Q: The target is a PGN_0703 family putative restriction endonuclease from Rhodobaculum claviforme.

Target sequence: MLLKSWSLRQTRRGSDVLVRGPGAVVGIESKLTEYLATHRAVFSPAYAEQIRDERREQGYFREMLRLMDAPDSYVWLDAAQMIKHAFGLARTFGGRPVTLLYLFWEPANPEAHRVFTEHRQEIADFAGPVAGSTPAFEAMSYPDLWARWQETGPAPWLAPHLDELRARYEVTL

Starting minibinder: MDKDKKNVKVLSEVKKVIYNNKDGSVKISRKDGTITITVIDENGNEFVIESDNPELLRLLLLLL

Backbone model:
């Protein structure tokens, strides 16, 4: 048991933020500029074999196998990290509604730079294969989140806060 | 259909309570390298935010 625990322990330990509420668990992966460094998907054979024994029927497992054969499929999205976090969330919170939420920054003019368009395409390409799996995968930029709150008629305290966030983080590149 | 509504609702409620900071609504503790923020909304719903990365947690709370 301990050896399997070592090999499958991951993700929530070290870097993630976990939010638990009534009927919901959300594991948050937050990136500002970190995704601008290129990535390749990396899974050790030992890790893959252990996951195969436990999770072979899930969309995340199938996507892991595909990425082992095509590690350059996602250049901006750290798909290996997402999959490893997903397995950790599923192991810890299986049986409850659980979401892996990817929050990422974008400049005010993301359409002006190919990397941001490609990053969003990769997010969409990842979301398809894992749809319907546990955890649910969701992604949202910080500007999208702020705009969502604006649309729902923000409380008087929220509007000046949103203005400050946009002034500081919605920069034109 | 309603999946991103759940996430937005959770984040919105946590943010609202932290911003209003009413007496007894926000409690911060640290234990074994894990920071835990417990938030209780006006309806008595409890939300717990946990991280063992305080820099990431601080940045996330700033950006919300």
């Amino acid at each position: 048991m301990l050896l399997k625990s070592w090999s499958l322990r991951q993700t929530r330990r070290g870097s993630d933020v976990l939010v638990r509420g009534p009927g919901a668990v959300v594991g948050i992966e937050s990136k500002l500029t970190e995704y601008l460094a290129t990535h390749r998907a990396v899974f050790s054979p030992a890790y893959a074999e252990q996951i195969r024994d436990e999770r072979r029927e899930q969309g995340y497992f199938r996507e892991m196998l595909r990425l082992m054969d095509a590690p350059d499929s996602y250049v901006w999205l750290d798909a290996a990290q997402m999959i490893k976090h997903a397995f950790g969330l599923a192991r810890t919170f299986g049986g409850r509604p659980v979401t892996l939420l990817y929050l990422f920054w974008e400049p005010a003019n993301p359409e002006a730079h190919r990397v941001f368009t490609e990053h969003r395409q990769e997010i969409a390409d990842f979301a398809g294969p894992v749809a319907g799996s546990t955890p649910a995968f969701e992604a949202m930029s910080y500007p999208d989140l702020w705009a969502r709150w604006q649309e729902t008629g923000p409380a008087p305290w929220l509007a000046p806060h949103l203005d400050e966030l946009r002034a500081r983080y919605e920069v034109t590149l | 259909m309603d999946k991103d509504k759940k996430n937005v609702k959770v984040l919105s409620e946590v943010k609202k309570v932290i911003y209003n900071n009413k007496d007894g609504s926000v409690k911060i503790s640290r234990k074994d390298g894990t920071i835990t923020i417990t938030v209780i909304d006006e309806n008595g719903n409890e939300f717990v935010i946990e991280s063992d990365n305080p820099e990431l947690l601080r940045l996330l709370l700033l950006l919300l």

A: All structures and outcomes here are computed predictions, untested by experiment.

Q: The first trial combines Asn7→Tyr, Val48→Ile and Leu60→Ile in the binder. The old residues touch, respectively, target Thr99, the backbone of Arg20, and Val17, Ile28 and Tyr142. What would you expect this to do to binding?

A: Probably strengthen it, and this becomes the working design. The binder shifts, and Tyr7 in its first helix spreads over target Val26, Thr99, Leu101, Glu138 and Met140. Ile48 in the third strand keeps the backbone hydrogen bond, while Ile60 in the second helix meets target Val17, Ile28, Leu103 and Trp149. No single change can take the credit.

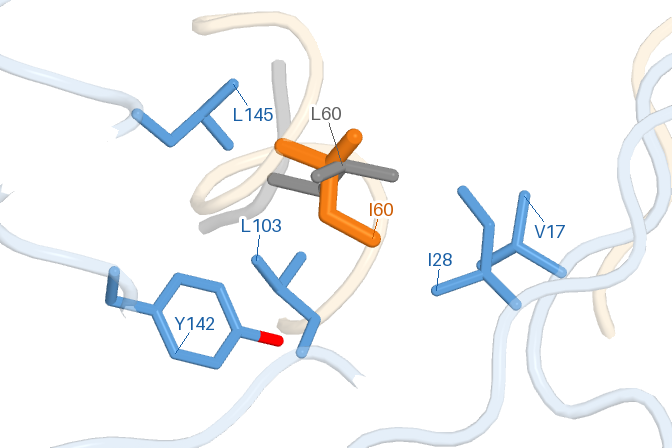
Leu60→Ile, with the old side chain gray, the new one orange, and target Val17, Ile28, Leu103, Tyr142 and Leu145 blue. Each close-up shows one of several predicted models, with close polar atoms joined by dashes; the text counts only contacts that most of the models share.

Q: Leu11, in the binder's first helix, rests against target Trp149. Should Leu11→Glu be avoided?

A: Yes, predicted binding drops sharply. Glu11 finds no lasting partner, probably because a charge suits this greasy surface poorly.

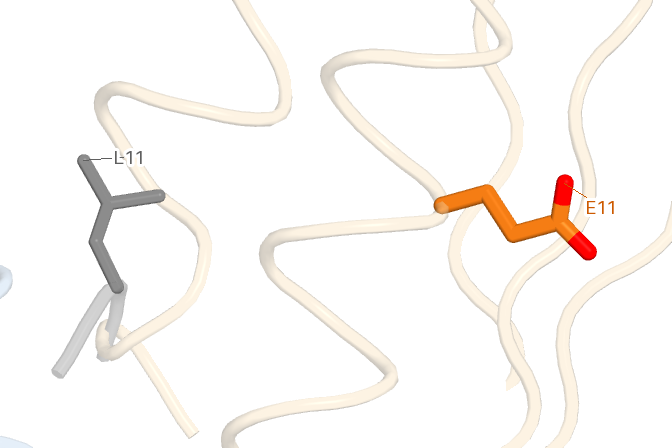
Leu11→Glu, with no target residue near enough to draw.

Q: Binder Ser12 grazes target Trp149, Tyr19 touches target Ala155 and Leu158, and Ile49 meets target Val19. True or false: Ser12→Tyr, Tyr19→Gln and Ile49→Tyr together weaken binding.

A: True, it is predicted to be much weaker. Tyr12 and Gln19 make no stable contact, while Tyr49 stays on target Val19. The three effects cannot be separated here.

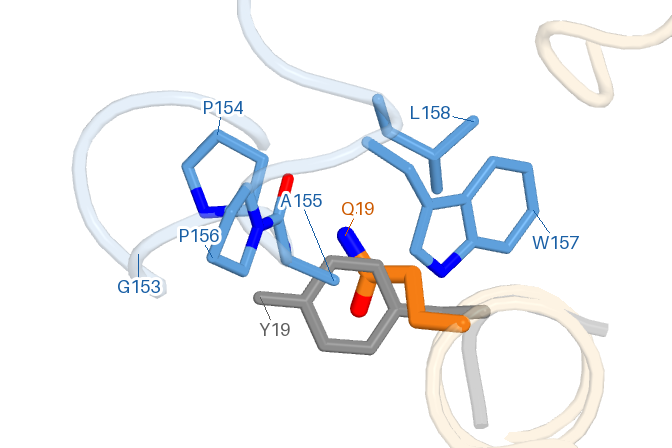
Tyr19→Gln beside target residues Gly153 through Leu158.

Q: Does Leu11→Ser, replacing the leucine on target Trp149, gain or lose affinity compared with the working design?

A: It loses a great deal of predicted affinity. The binder moves and Ser11 holds on to nothing, suggesting that a small polar group cannot replace leucine's packing.

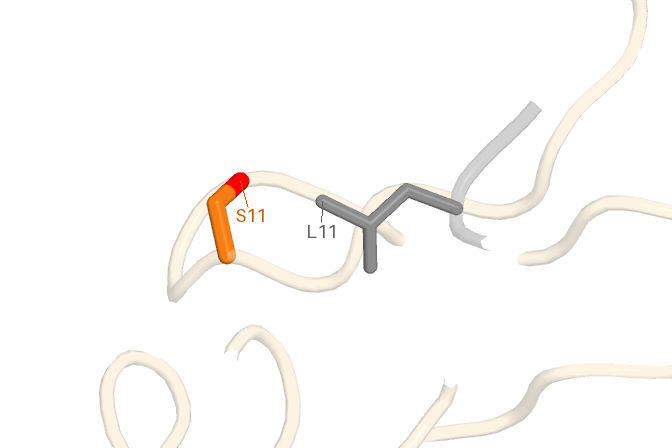
Leu11→Ser, with no target residue within drawing range.

Q: Binder Ile49 lies against target Val19. What is the effect of Ile49→Leu?

A: Negative, in the prediction. Leu49 still touches that valine, but the binder repositions. Isoleucine branches close to the backbone, which may suit this strand better.

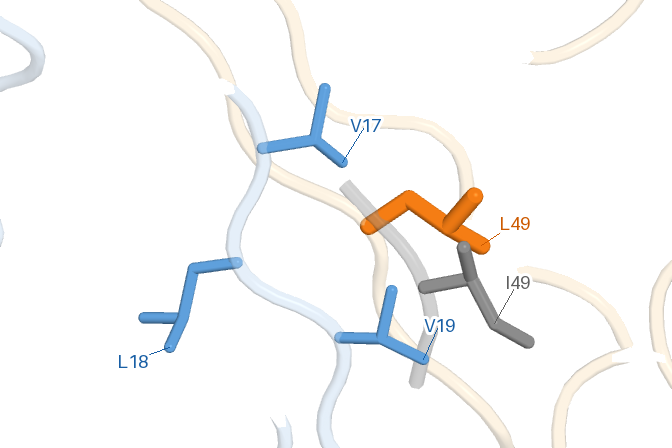
Ile49→Leu beside target Val17, Leu18 and Val19.

Q: Next come Leu11→Trp, Ser12→Trp and Glu46→Trp. The first two sites adjoin target Trp149, and Glu46 brushes target Arg20, Gly21 and Pro22. Is it true that this variant and the working design bind about equally?

A: No, the variant is predicted to bind far worse. Trp11 reaches target Ile28, Leu145 and Trp149, Trp12 meets target Thr152 and Gly153, and Trp46 remains peripheral. The combined bulk may disturb how the helix sits.

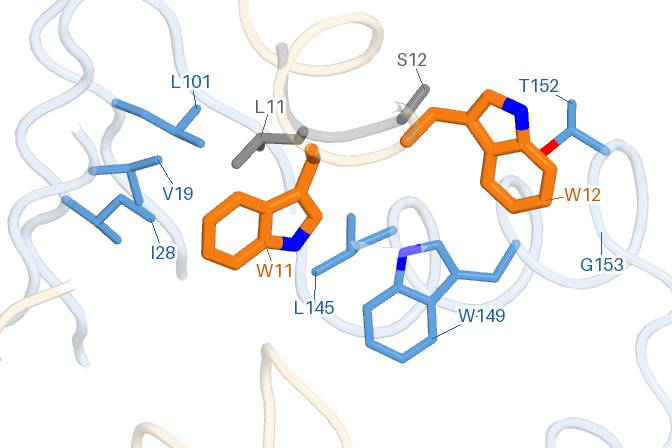
Leu11→Trp and Ser12→Trp near target Ile28, Leu145, Trp149, Thr152 and Gly153.

Q: Binder Tyr7 covers target Val26, Thr99, Leu101, Glu138 and Met140. What would you expect Tyr7→Gly to do, if anything?

A: Probably nothing much, so the working design keeps Tyr7. Gly7 and its neighbors form backbone hydrogen bonds to target Glu138, and binder Val8 reaches target Leu101, which may compensate for the missing ring.

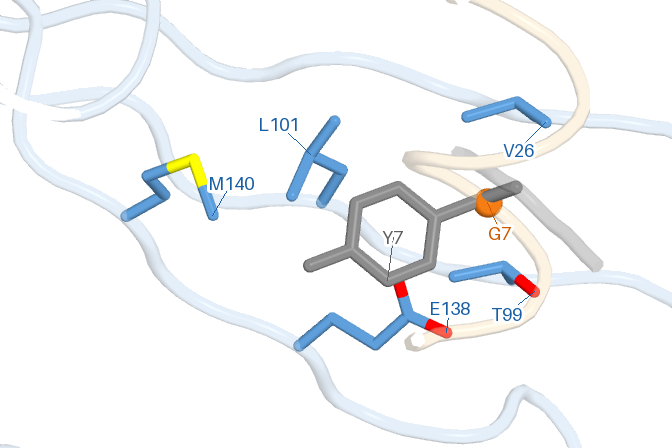
Tyr7→Gly with target Val26, Thr99, Leu101, Glu138 and Met140.

Q: Besides Tyr7 on that patch, binder Asn45 touches target Pro22, and Leu59, in the second helix, nestles among target Leu32, Tyr142, Trp146 and Tyr169. Should combining Tyr7→Ser, Asn45→Tyr and Leu59→Ala be avoided?

A: Yes, modelled binding drops. Ser7 hydrogen-bonds to target Glu138 and Tyr45 stays on target Pro22, but Ala59 loses its hold. That lost packing is a plausible cause, though this trial does not isolate it.

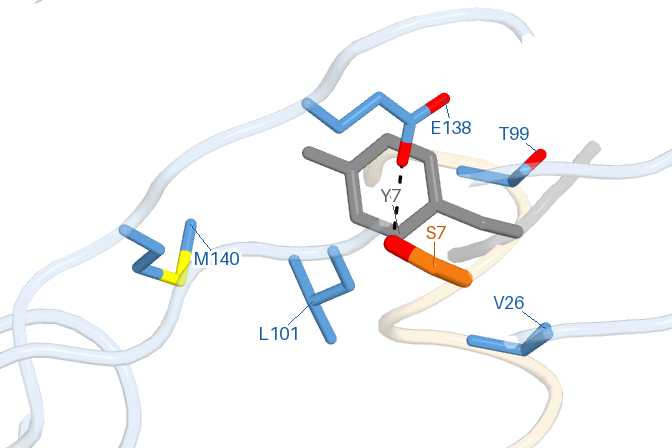
Tyr7→Ser with target Val26, Thr99, Leu101, Glu138 and Met140.

Q: True or false: Leu11→Phe, at the contact with target Trp149, makes a weaker binder.

A: True, as predicted. Phe11 lies against target Val19, Ile28 and Leu101 instead, and the binder shifts. Shape seems to matter here as well as hydrophobicity.

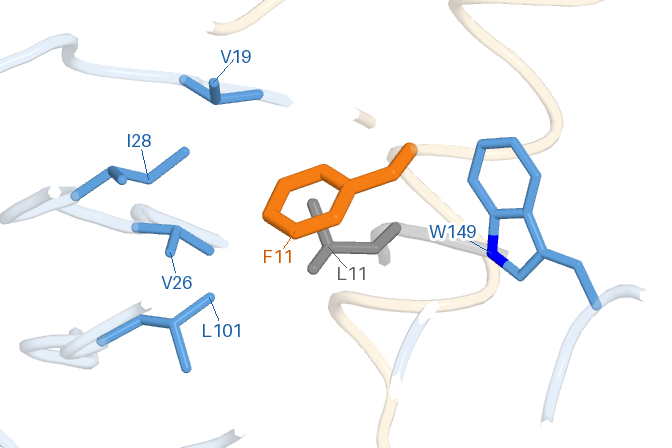
Leu11→Phe among target Val19, Val26, Ile28, Leu101 and Trp149.

Q: Binder Leu59 contacts target Leu32, Tyr142, Trp146 and Tyr169. Does Leu59→Phe gain or lose affinity?

A: It loses predicted affinity. The binder moves, and Phe59 retains only target Leu32 and Tyr169. The rigid ring may fit less comfortably than leucine.

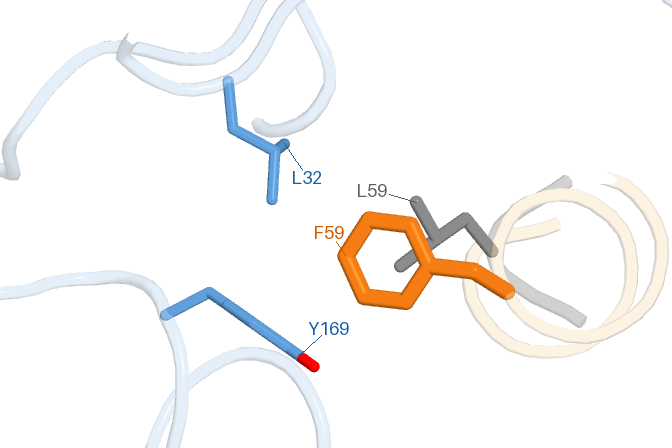
Leu59→Phe beside target Leu32 and Tyr169.

Q: What is the effect of Leu11→Asn, where leucine meets target Trp149?

A: Negative, and strongly so in the model. Asn11 has no consistent contact. Since asparagine is close to leucine in size, polarity is the likely problem.

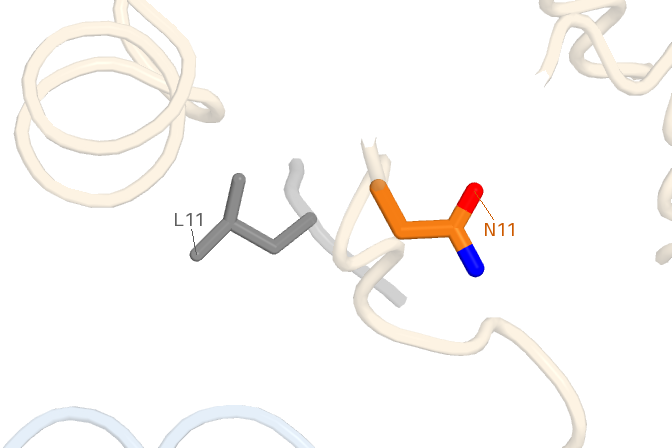
Leu11→Asn, with no target residue close enough to show.

Q: Binder Val8 touches target Arg148. Ile48 and Glu50 pair with the backbones of target Arg20 and Leu18, and Glu50 forms a salt bridge to that arginine. Claim: Val8→Ala, Ile48→Ser and Glu50→Lys together leave binding about equal. True or false?

A: False; predicted binding is far worse. The binder cannot be placed reliably, so its contacts are unknown. Lysine might repel target Arg20, but any of the changes could contribute.

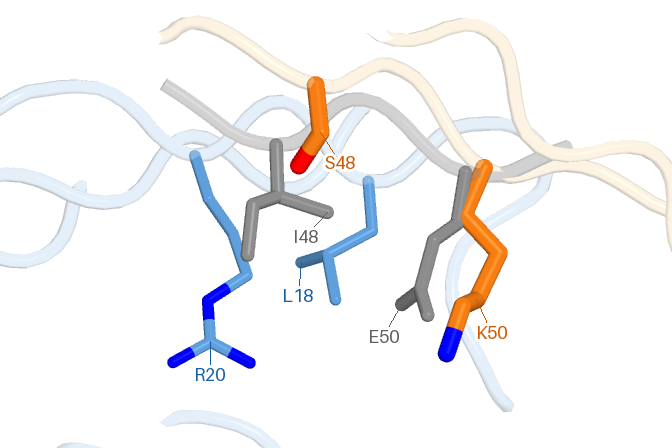
Glu50→Lys and Ile48→Ser with target Leu18 and Arg20.

Q: Lys15, in the binder's first helix, leans on target Trp149. What would you expect from Lys15→Phe?

A: Probably stronger binding, and the change joins the working design. Phe15 touches both Trp149 and Thr152 of the target. An uncharged aromatic ring likely complements the tryptophan better than lysine does.

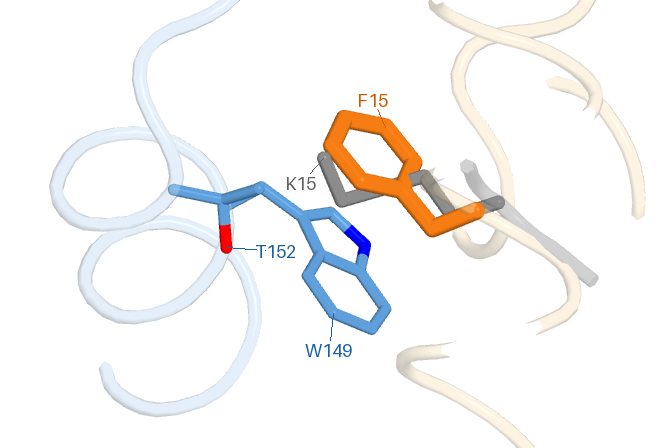
Lys15→Phe beside target Trp149 and Thr152.

Q: Binder Ile49 sits on target Val19. Should Ile49→Tyr on its own be avoided?

A: Yes, predicted binding falls steeply. No dependable bound arrangement emerges, so contacts cannot explain it. Taken with the leucine result, it suggests that this site prefers isoleucine's shape.

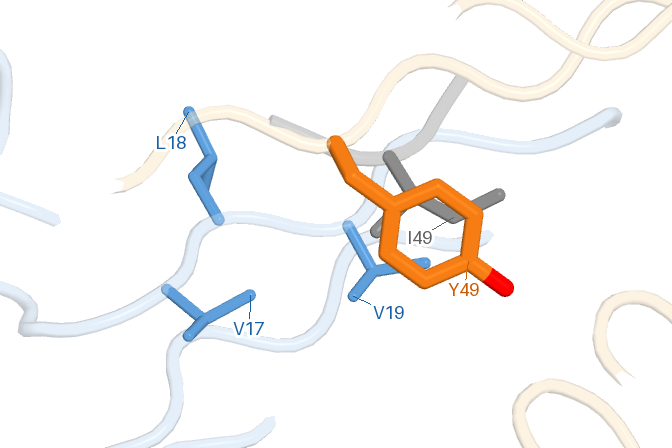
Ile49→Tyr with target Val17, Leu18 and Val19.

Q: Tyr19, late in the binder's first helix, now touches target Leu158. True or false: Tyr19→Asn weakens binding.

A: False, it is predicted to strengthen it, and the working design takes Asn19. This residue hydrogen-bonds to the backbone of target Gly153 and Ala155 and touches Pro154, Ala155 and Leu158, while binder Asn21 reaches target Trp157. The short amide appears to match this loop. Glutamine made no such bonds earlier, though it came with other changes.

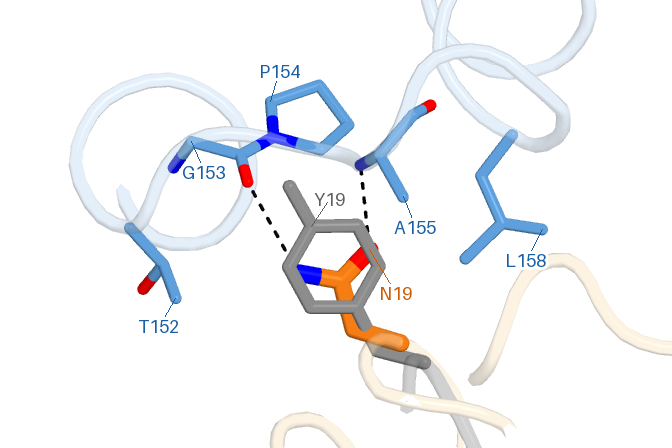
Tyr19→Asn with target Thr152, Gly153, Pro154, Ala155 and Leu158.

Q: Binder Leu59 now rests on target Leu32, Tyr142 and Tyr169, with a backbone hydrogen bond to Trp146. Does Leu59→Glu gain or lose affinity?

A: It is expected to lose heavily. The binder shifts, and Glu59 keeps only target Leu32 while approaching target Glu34. Lost packing and repulsion between like charges probably both count.

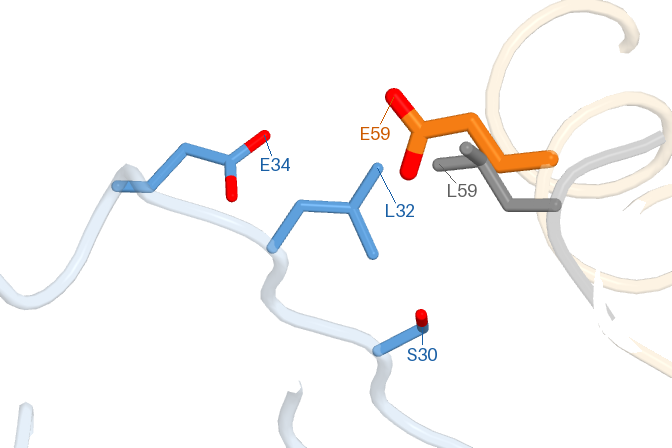
Leu59→Glu near target Ser30, Leu32 and Glu34.

Q: Starting from those same Leu59 contacts, what is the effect of Leu59→Phe on the current working design?

A: Negative, by prediction. Phe59 keeps those partners and adds target Leu165, while binder Asn21 leaves target Trp157. The local contacts do not explain the loss.

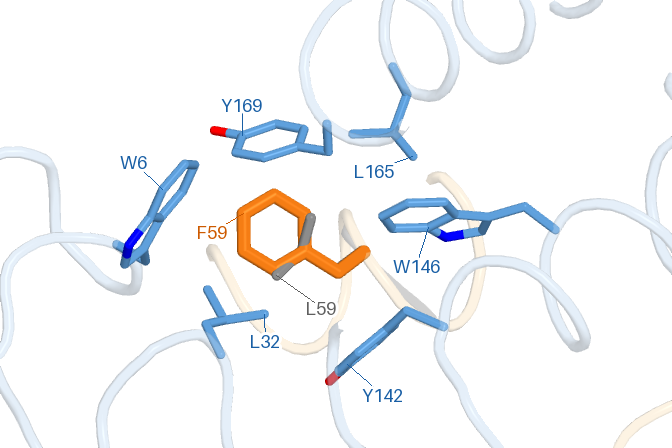
Leu59→Phe among target Leu32, Tyr142, Trp146, Leu165 and Tyr169.

Q: Which design is best overall?

A: The one carrying Asn7→Tyr, Lys15→Phe, Tyr19→Asn, Val48→Ile and Leu60→Ile. It is predicted to bind far better than the start, with a confidently modelled interface.

Final sequence: MDKDKKYVKVLSEVFKVINNNKDGSVKISRKDGTITITVIDENGNEFIIESDNPELLRLILLLL

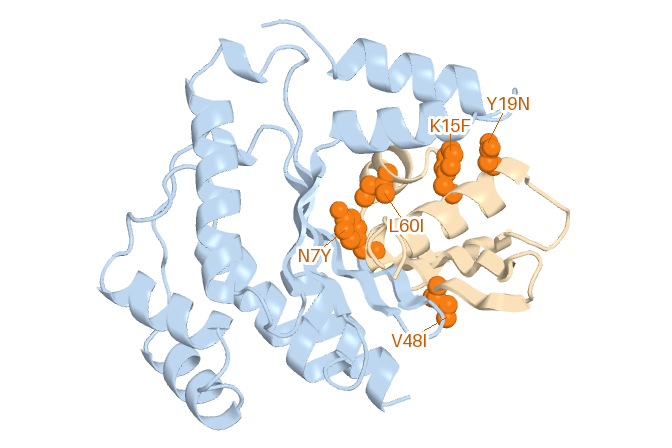
The final complex, with the target pale blue, the binder pale orange and the changed side chains as orange spheres.

Q: What does this target want from a binder?

A: The predictions favor well-fitted hydrophobic side chains: binder Leu11 and Phe15 against target Trp149, and Leu59 among target Leu32, Tyr142 and Tyr169. They also favor a short amide, Asn19, bonding to the target loop at Gly153 and Ala155.

The preferred design pairs its third strand with target Leu18 and Arg20, placing Ile49 on target Val19 and the acidic Glu50 by the arginine. Binder Tyr7 and Ile60 pack broadly, but Tyr7's ring appears dispensable, and the contributions of Ile48, Glu50 and Ile60 are never isolated.

The predictions argue against polar or charged residues at binder position 11, an acid at 59, phenylalanine at either, and leucine or tyrosine at 49. Touching more target residues does not by itself improve predicted binding.